Scientist: The target is an AlpA family phage regulatory protein from Arcobacteraceae, and the binder is an antibody Fv.

Target: MSDTLLKKPDILKILKIGRNKLYDIINSGDFIKPVRLPNTQIDLYSNNELQDWIQKQKEVRNKTPSFMSPNSQKREN

Starting design: VH: QVQLVQSGAEVKKPGSSVKVSCKASGYTSTNRSFHWVRQAPGQGLEWIGYIDLDLEQIEYNQNFKDKATITADESTNTAYMELSSLRSEDTAFYFCARFRYALDYWGQGTTVTVSS VL: DIQLTQSPSSLSASVGDRVTMSCKSSQSLLSSTNGKSRLAWYQQKPGKAPKLLIYWADTLESGVPSRFSGSGSGTDFTLTISSLQPEDIATYYCHQWNSGYTFGGGTKLEIK

Backbone model:
């Protein structure tokens, strides 16, 4: 119900990614849009929207069949 | 329309320091970063370091970490680069630039001349 | 550190020529996040700041003439000018941000 506004350092911590990966994601155009407070130049992000974006990534993973790794294939029935 | 305006040319004696400013206007986007780049006369471009106000990070080229100090004043959208213990080989053009998906906007450059 | 080697260091061509220049990286610049290479090309005229031409190796910056194109991936990159114009006299630099921020040594382009 309640939301929290995050700075970019918070997003790095939550997603456990570095600078280059975050900017690659933002610049791809498929990341969440910033929330800009009046009369500021601070880019903030809704945590609720970030969690929705994470859920979308999980849904992409769930729809993509995983391929067996070489190690898992060693244990053939 | 991001613009980066740098402070004017400096003439300095060896052993002194210089502080170059870079004021941004139009920083209403997601990328409030200031990169500093050196170009010695007749030479190529060399990256010095950056301050990223959004990520709250500062990084330096290893070759400049004992020479350059990068700071910023967020209230005025102004970055500063201080060069210490100036030598004649520090004579160069110094540029600031914004990094979004590359160095997309550049300041006009500041000439620093170090001479006796 | 990643080194970028540009070749040739200088070249001379006639108006209307197709011009190519090379940038080679000591390490792969490929991003595992988006599959694009973290490489850009800049044009610099004497006494002026560099101007961004191309980013992610092959994406043309807005407002840059379509005669400019970039190609390559990983370690080997090319900037092409399909039909050289007089205003293209400049030095061209490649630049990477995969690890640190490194410029190539530049290619100086002159018109015969």

How does the design sit?

Colleague: All structures and binding effects here are computed predictions, not experimental findings. Numbering is sequential along each chain; binder residues carry VH or VL, and the rest are the target's.

In CDR-H2, VH Leu55 nestles among Lys8, Leu12, Arg19 and Tyr23, while VH Asp52, VH Asp54 and VH Glu56 form salt bridges with Arg19, Lys8 and Lys7, respectively. CDR-H1 reaches Lys8, CDR-H3 meets Asn27, CDR-L1 gathers around Asp24, and CDR-L3 hydrogen-bonds to Arg19 and Asn20.

Scientist: Take VH p.Arg32Thr + VH p.Leu55Phe + VL p.Ser31Lys. Besides replacing that leucine, it removes a CDR-H1 arginine grazing Gln41 and a CDR-L1 serine hydrogen-bonded to Asp24. Does it weaken binding?

Colleague: Yes, predicted binding weakens, and no reliable pose emerges. Phenylalanine may crowd the leucine's niche, but any of the edits could be responsible.

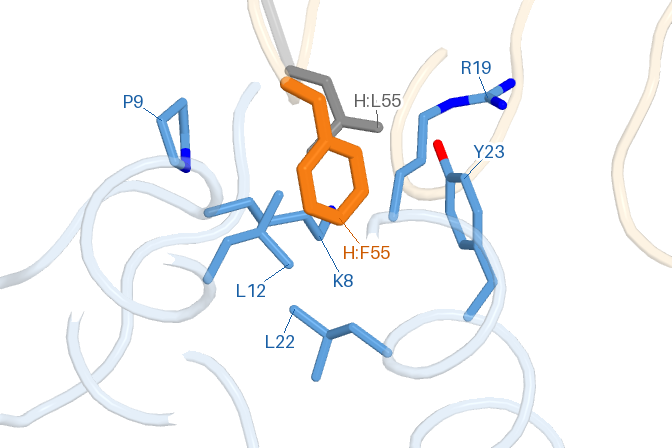
VH p.Leu55Phe near Lys8, Leu12, Arg19 and Tyr23, with the old side chain gray, the new one orange and target residues blue. Here and below, any dashes link polar atoms that lie close in one sampled model; the description keeps to bonds found in a majority of the models.

Scientist: VH Asn31 in CDR-H1 brushes Lys8 and Tyr23. Does VH p.Asn31Glu compromise recognition of the target?

Colleague: No, predicted recognition is essentially unaffected. The glutamate rests against Tyr23, and VL Thr33 gains a hydrogen bond to Lys21, but the new charge finds no salt bridge.

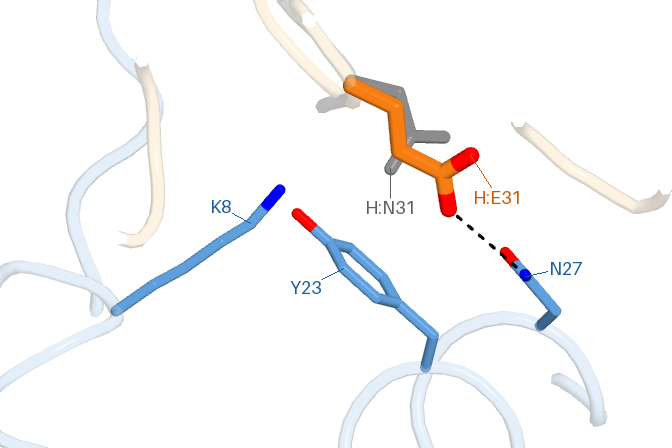
VH p.Asn31Glu with target Lys8, Tyr23 and Asn27.

Scientist: VL Arg38 in CDR-L1 forms a salt bridge with Asp24. Does VL p.Arg38Tyr sacrifice binding strength?

Colleague: No, modelled strength is preserved. Tyrosine lies against Asn20 and Asp24 and hydrogen-bonds to the latter, as VL Asn34 now does. VH Thr30, VL Ser31 and VL Thr33 lose contacts, so the exchange seems even.

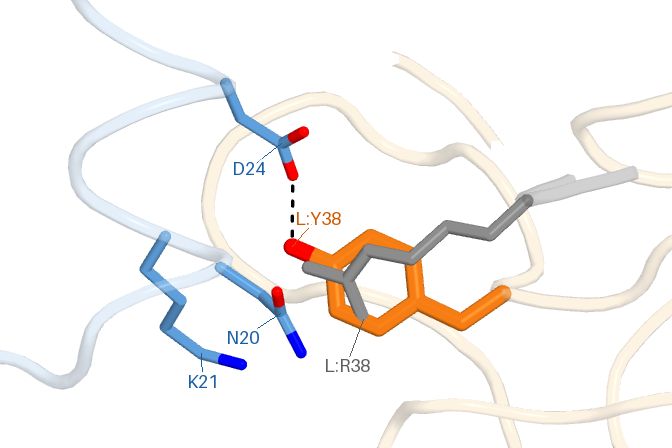
VL p.Arg38Tyr with target Asn20, Lys21 and Asp24.

Scientist: VL Asn98 in CDR-L3 skims Asn20. What would you expect VL p.Asn98His to do to binding, if anything?

Colleague: Probably nothing. Histidine touches Glu76 near the target's C-terminus, while VH Thr30 loses its backbone hydrogen bond to Lys8, perhaps cancelling any benefit.

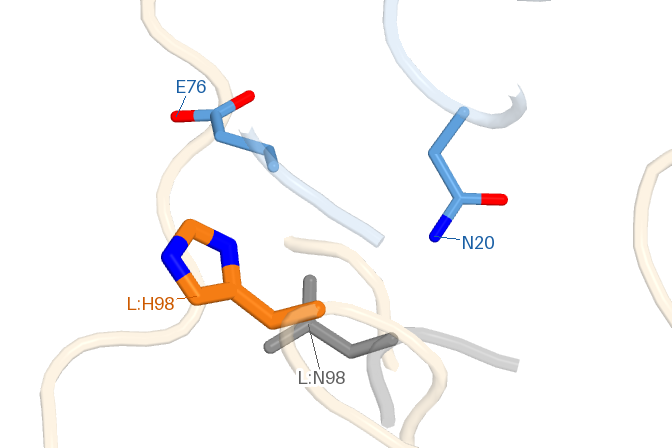
VL p.Asn98His with target Asn20 and Glu76.

Scientist: VL Tyr101 in CDR-L3 hydrogen-bonds to Arg19. Is binding preserved, improved or reduced following VL p.Tyr101Trp?

Colleague: Improved, in the prediction, so this mutant replaces the start as the reference, the design that edits build on. Tryptophan lies against Arg19, which loses its contact with VH Tyr50 and its salt bridge with VH Asp52. A broad, electron-rich ring suits arginine, plausibly outweighing those losses.

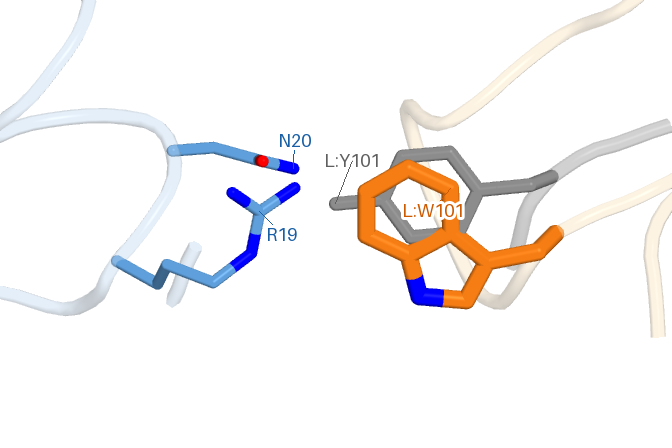
VL p.Tyr101Trp with target Arg19 and Asn20.

Scientist: VL Ser32 in CDR-L1 has no lasting target contact. Does VL p.Ser32Asp weaken binding?

Colleague: No, predicted binding looks unaffected, and the reference stands. Aspartate forms a salt bridge with Lys21, which may only repay the cost of shedding water.

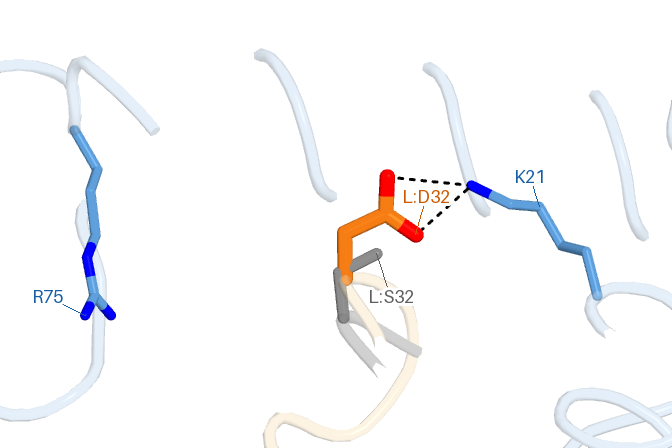
VL p.Ser32Asp with target Lys21 and Arg75.

Scientist: VH Glu56 pairs with Lys7 and touches Pro9, VL Ser32 is free, and VL Arg38 meets Asn20 and Asp24. Does VH p.Glu56Asn + VL p.Ser32Ala + VL p.Arg38Lys compromise recognition?

Colleague: Yes, computed recognition suffers. The new lysine keeps the Asp24 bridge and hydrogen-bonds to Asn20, but neither the asparagine nor the alanine holds the target. VL Trp97 loses its backbone bond to Asn20, although Arg19 regains its CDR-H2 partners. Losing the Lys7 bridge is a plausible cause, though not an isolated one.

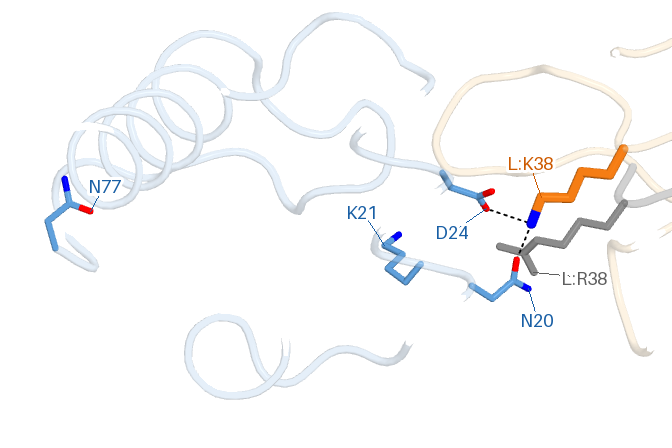
VL p.Arg38Lys with target Asn20, Lys21 and Asp24.

Scientist: In the reference, VH Ser29 in CDR-H1 hydrogen-bonds to Arg36, VL Thr33 in CDR-L1 touches Asp24 and Ile25, and VL Trp101 lies against Arg19. Does VH p.Ser29Gly + VL p.Thr33Val + VL p.Trp101Tyr sacrifice strength?

Colleague: Yes, predicted strength falls. Glycine only grazes Arg36 and Gln41, valine adds contact with Lys21, and tyrosine resumes its hydrogen bond to Arg19. I suspect the lost tryptophan, since introducing it alone helps.

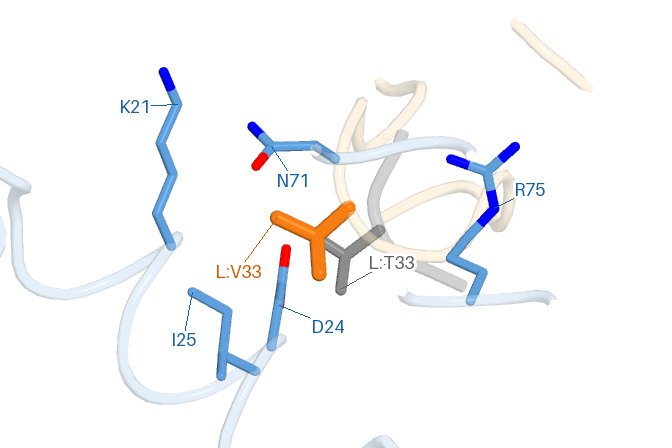
VL p.Thr33Val with target Lys21, Asp24 and Ile25.

Scientist: VH Asn31 brushes Tyr23, VH Arg100 in CDR-H3 skims Asn27, and VL Arg38 touches Asn20 and pairs with Asp24. What would you expect from VH p.Asn31Glu + VH p.Arg100Gln + VL p.Arg38Tyr?

Colleague: Stronger binding is predicted, and this becomes the reference. Glutamate touches Tyr23 and now forms a salt bridge with Arg19. Glutamine makes no stable contact, while tyrosine meets Asn20 and hydrogen-bonds to Asp24. The new bridge and reduced positive charge may suit this basic surface, but the credit belongs to the combination.

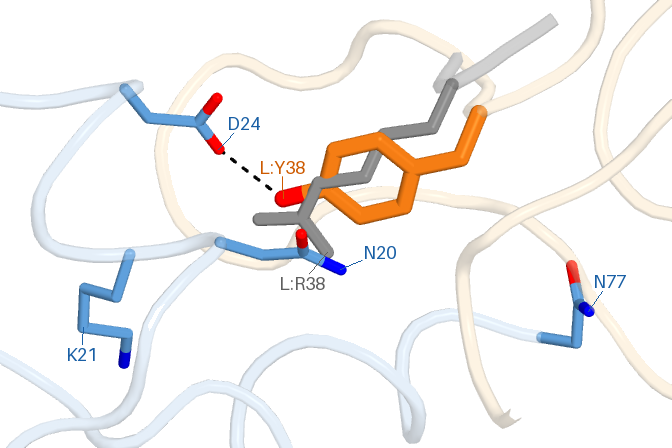
VL p.Arg38Tyr with target Asn20, Lys21, Asp24 and Asn77.

Scientist: VH Leu55 occupies its niche, VH Tyr101 in CDR-H3 rests on Asn27, and VL Asn34 in CDR-L1 grazes Asp24. Is binding preserved, improved or reduced following VH p.Leu55Phe + VH p.Tyr101Thr + VL p.Asn34Asp?

Colleague: Greatly reduced, by prediction, with no dependable pose to inspect. Phenylalanine could be too bulky, threonine too short to reach Asn27, or aspartate repelled by Asp24.

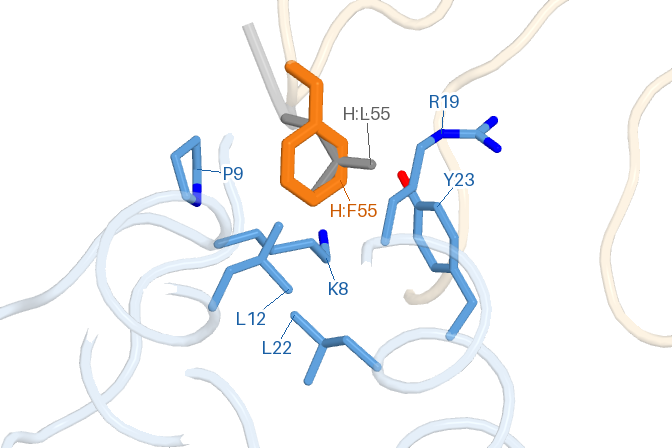
VH p.Leu55Phe with target Lys8, Leu12, Arg19 and Tyr23.

Scientist: VL Thr33 now touches just Asp24. Does VL p.Thr33Val alone weaken binding?

Colleague: No, modelled binding is about the same, so threonine stays. Valine swaps a hydroxyl for a methyl and touches both Lys21 and Asp24, apparently too small a gain to matter here.

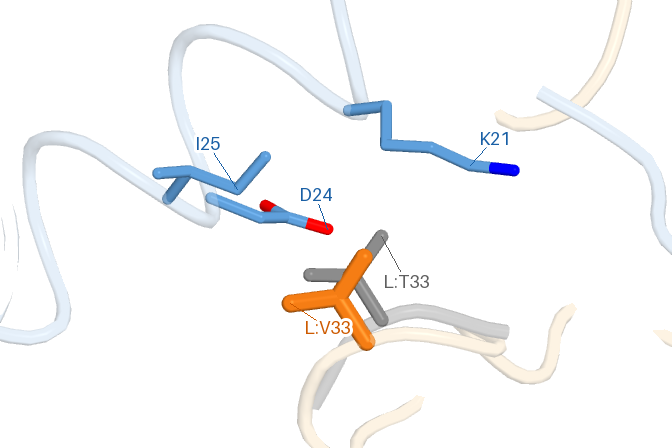
VL p.Thr33Val beside target Lys21, Asp24 and Ile25.

Scientist: VH Glu31 pairs with Arg19 and touches Tyr23, VH Asp54 pairs with Lys8, and VL Ser31 hydrogen-bonds to Asp24. Does VH p.Glu31Gly + VH p.Asp54Glu + VL p.Ser31Asn compromise recognition?

Colleague: Yes, predicted recognition is badly compromised, and the binder cannot be placed with confidence. Glycine removes a charge, and the other edits lengthen side chains that already reach their partners, so several polar contacts may fail together.

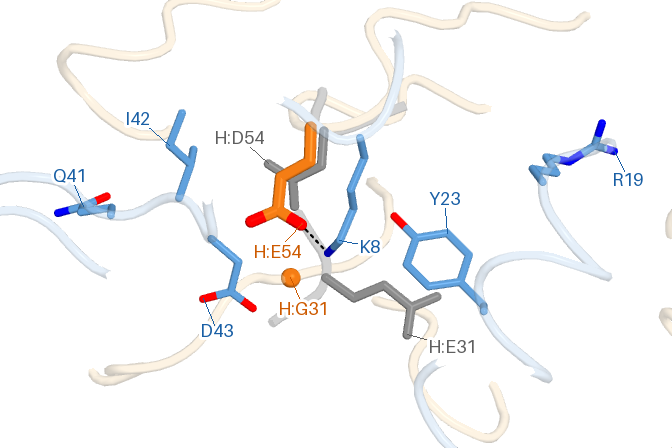
VH p.Asp54Glu + VH p.Glu31Gly with target Lys8, Arg19 and Tyr23.

Scientist: In this reference, VL Ser32 brushes Lys21. Does VL p.Ser32Asp sacrifice strength here?

Colleague: No, computed strength is preserved, and serine stays. The Lys21 salt bridge again forms without benefit, suggesting that this pairing is worth little.

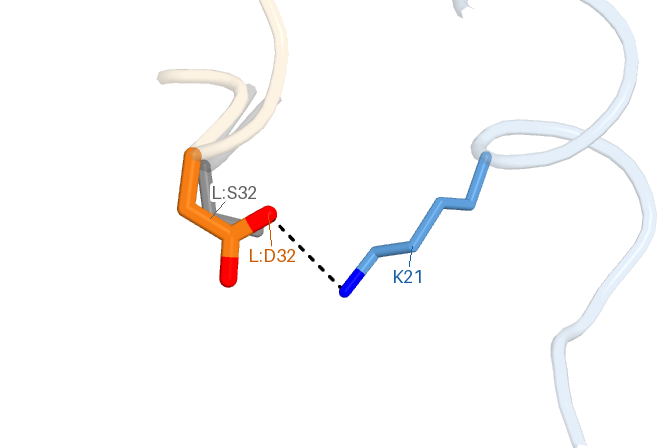
VL p.Ser32Asp with target Lys21.

Scientist: VH Ala102 in CDR-H3 has no regular target partner. What would you expect VH p.Ala102Gly to do to binding?

Colleague: Probably nothing, and the reference is unchanged. Glycine also lacks a partner. VH Arg32 settles against Gln41 and VH Tyr101 hydrogen-bonds to Asn27, but extra loop flexibility might offset those gains.

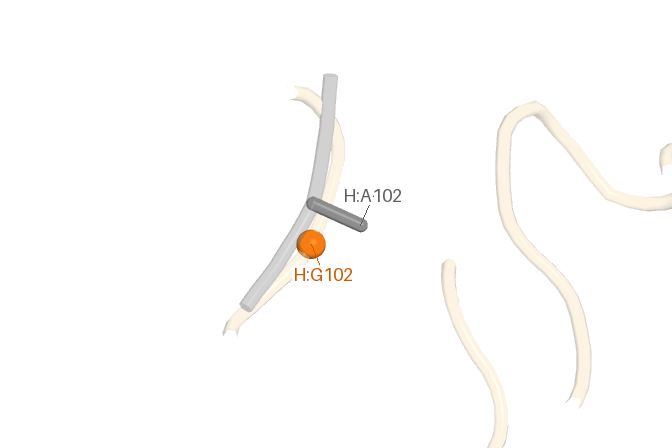
VH p.Ala102Gly, with no target residue near enough to draw.

Scientist: VH Leu55 contacts Lys8, Leu12, Arg19 and Tyr23, VH Glu56 holds Lys7 and Pro9, and VL Asn34 skims Asp24. Is binding preserved, improved or reduced following VH p.Leu55Ile + VH p.Glu56Ala + VL p.Asn34Asp?

Colleague: Predicted binding is sharply reduced, without a trustworthy pose. Isoleucine branches nearer the backbone and may fit poorly, alanine cannot pair with Lys7, and aspartate may repel Asp24. Their effects cannot be separated.

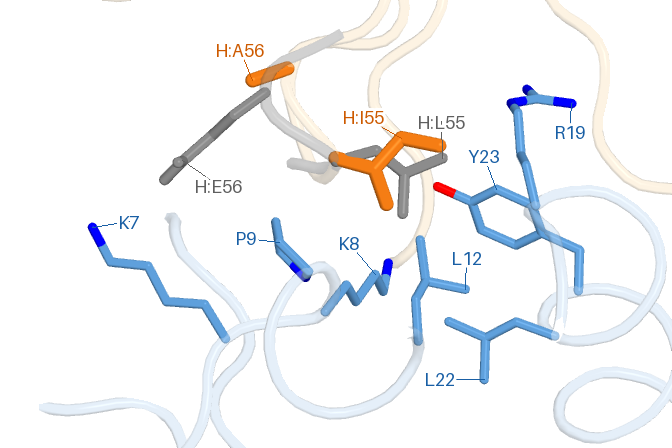
VH p.Leu55Ile + VH p.Glu56Ala with target Lys7, Lys8, Pro9, Leu12, Arg19 and Tyr23.

Scientist: VH Ser29 now has no consistent contact, VL Thr33 touches Asp24, and VL Tyr38 meets Asn20 and hydrogen-bonds to Asp24. Does VH p.Ser29Gly + VL p.Thr33Val + VL p.Tyr38Arg weaken binding?

Colleague: No, it strengthens predicted binding and becomes the reference. Valine spans Lys21, Asp24 and Ile25, and arginine restores the Asp24 salt bridge. Glycine has no partner, but neighbouring VH Thr30 gains Ile26 and a hydrogen bond to Asn27. VH Arg32 meets Gln41, while VH Phe99 leaves Arg19. Glycine may let CDR-H1 settle closer, though no edit can take sole credit.

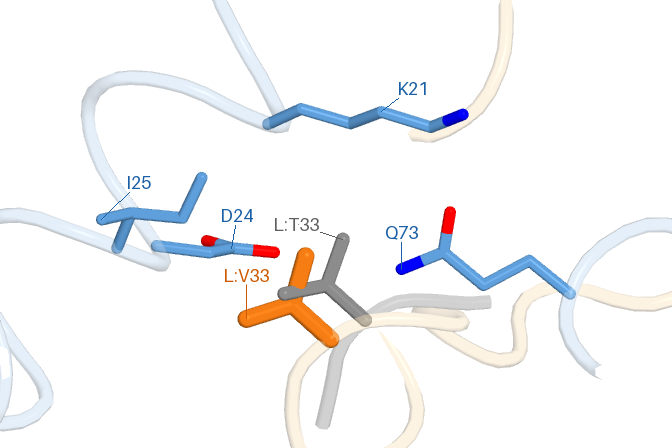
VL p.Thr33Val with target Lys21, Asp24, Ile25 and Gln73.

Scientist: VH Arg32 in CDR-H1 rests against Gln41. Does VH p.Arg32Gln compromise recognition?

Colleague: Yes, severely, in the prediction. Yet glutamine keeps that contact and adds a hydrogen bond to the Gln41 backbone, so its own contacts do not explain the drop. VH Asp54 now touches Ile42 and lies near Asp43; perhaps those acids repel, with the arginine's charge no longer there to offset them.

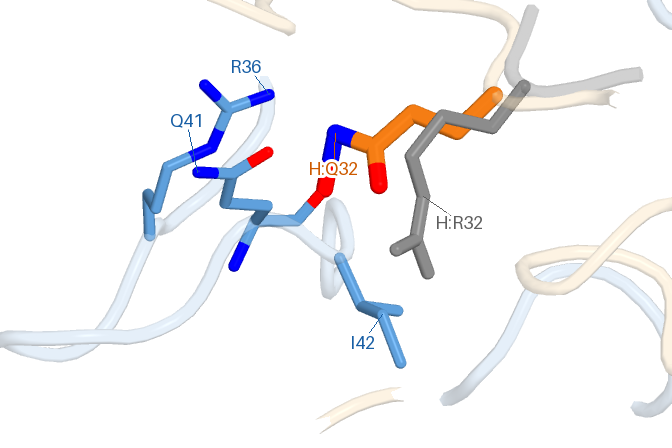
VH p.Arg32Gln with target Arg36, Gln41 and Ile42.

Scientist: Which design is best overall?

Colleague: The current reference, which relative to the start carries VH p.Ser29Gly + VH p.Asn31Glu + VH p.Arg100Gln + VL p.Thr33Val + VL p.Tyr101Trp. It is predicted to be far better, with moderate confidence in its interface.

Final design: VH: QVQLVQSGAEVKKPGSSVKVSCKASGYTGTERSFHWVRQAPGQGLEWIGYIDLDLEQIEYNQNFKDKATITADESTNTAYMELSSLRSEDTAFYFCARFQYALDYWGQGTTVTVSS VL: DIQLTQSPSSLSASVGDRVTMSCKSSQSLLSSVNGKSRLAWYQQKPGKAPKLLIYWADTLESGVPSRFSGSGSGTDFTLTISSLQPEDIATYYCHQWNSGWTFGGGTKLEIK

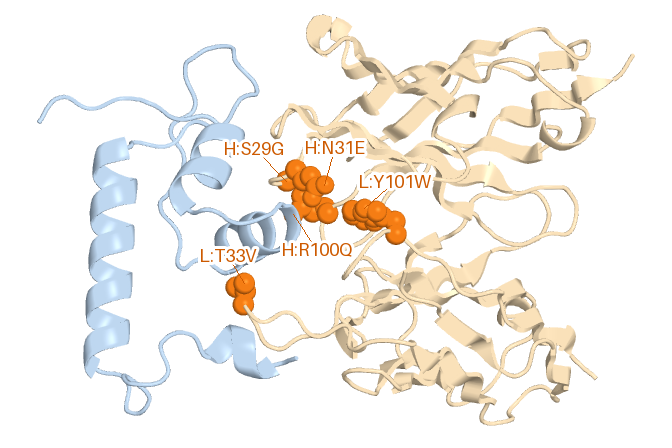
The final complex, with the target pale blue, the binder pale orange and side chains that differ from the start as orange spheres.

Scientist: What does this target want from a binder?

Colleague: The predictions favor acids facing its basic residues: VH Glu31 at Arg19, VH Asp54 at Lys8 and VH Glu56 at Lys7. Among them, VH Leu55 provides hydrophobic packing and VH Asp52 hydrogen-bonds to Tyr23. A broad aromatic against Arg19, VL Trp101, is the only gain traced to a single edit.

Around Asp24, the favored design offers a small hydrogen-bond donor in VL Ser31, a compact nonpolar group in VL Val33 and a positive charge in VL Arg38, although tyrosine does about as well there in the starting design. VH Thr30 and VH Tyr101 cover Asn27, and the CDR-L3 backbone holds Asn20.

The clearest warning is to keep VH Arg32, however modest its contact looks. Replacing VH Leu55, VH Glu56 or VL Ser31, or making VL Asn34 acidic, also looks risky, though that evidence comes only from combined edits. An extra salt bridge to Lys21 brings no predicted advantage, so a new contact alone is no reason to keep an edit.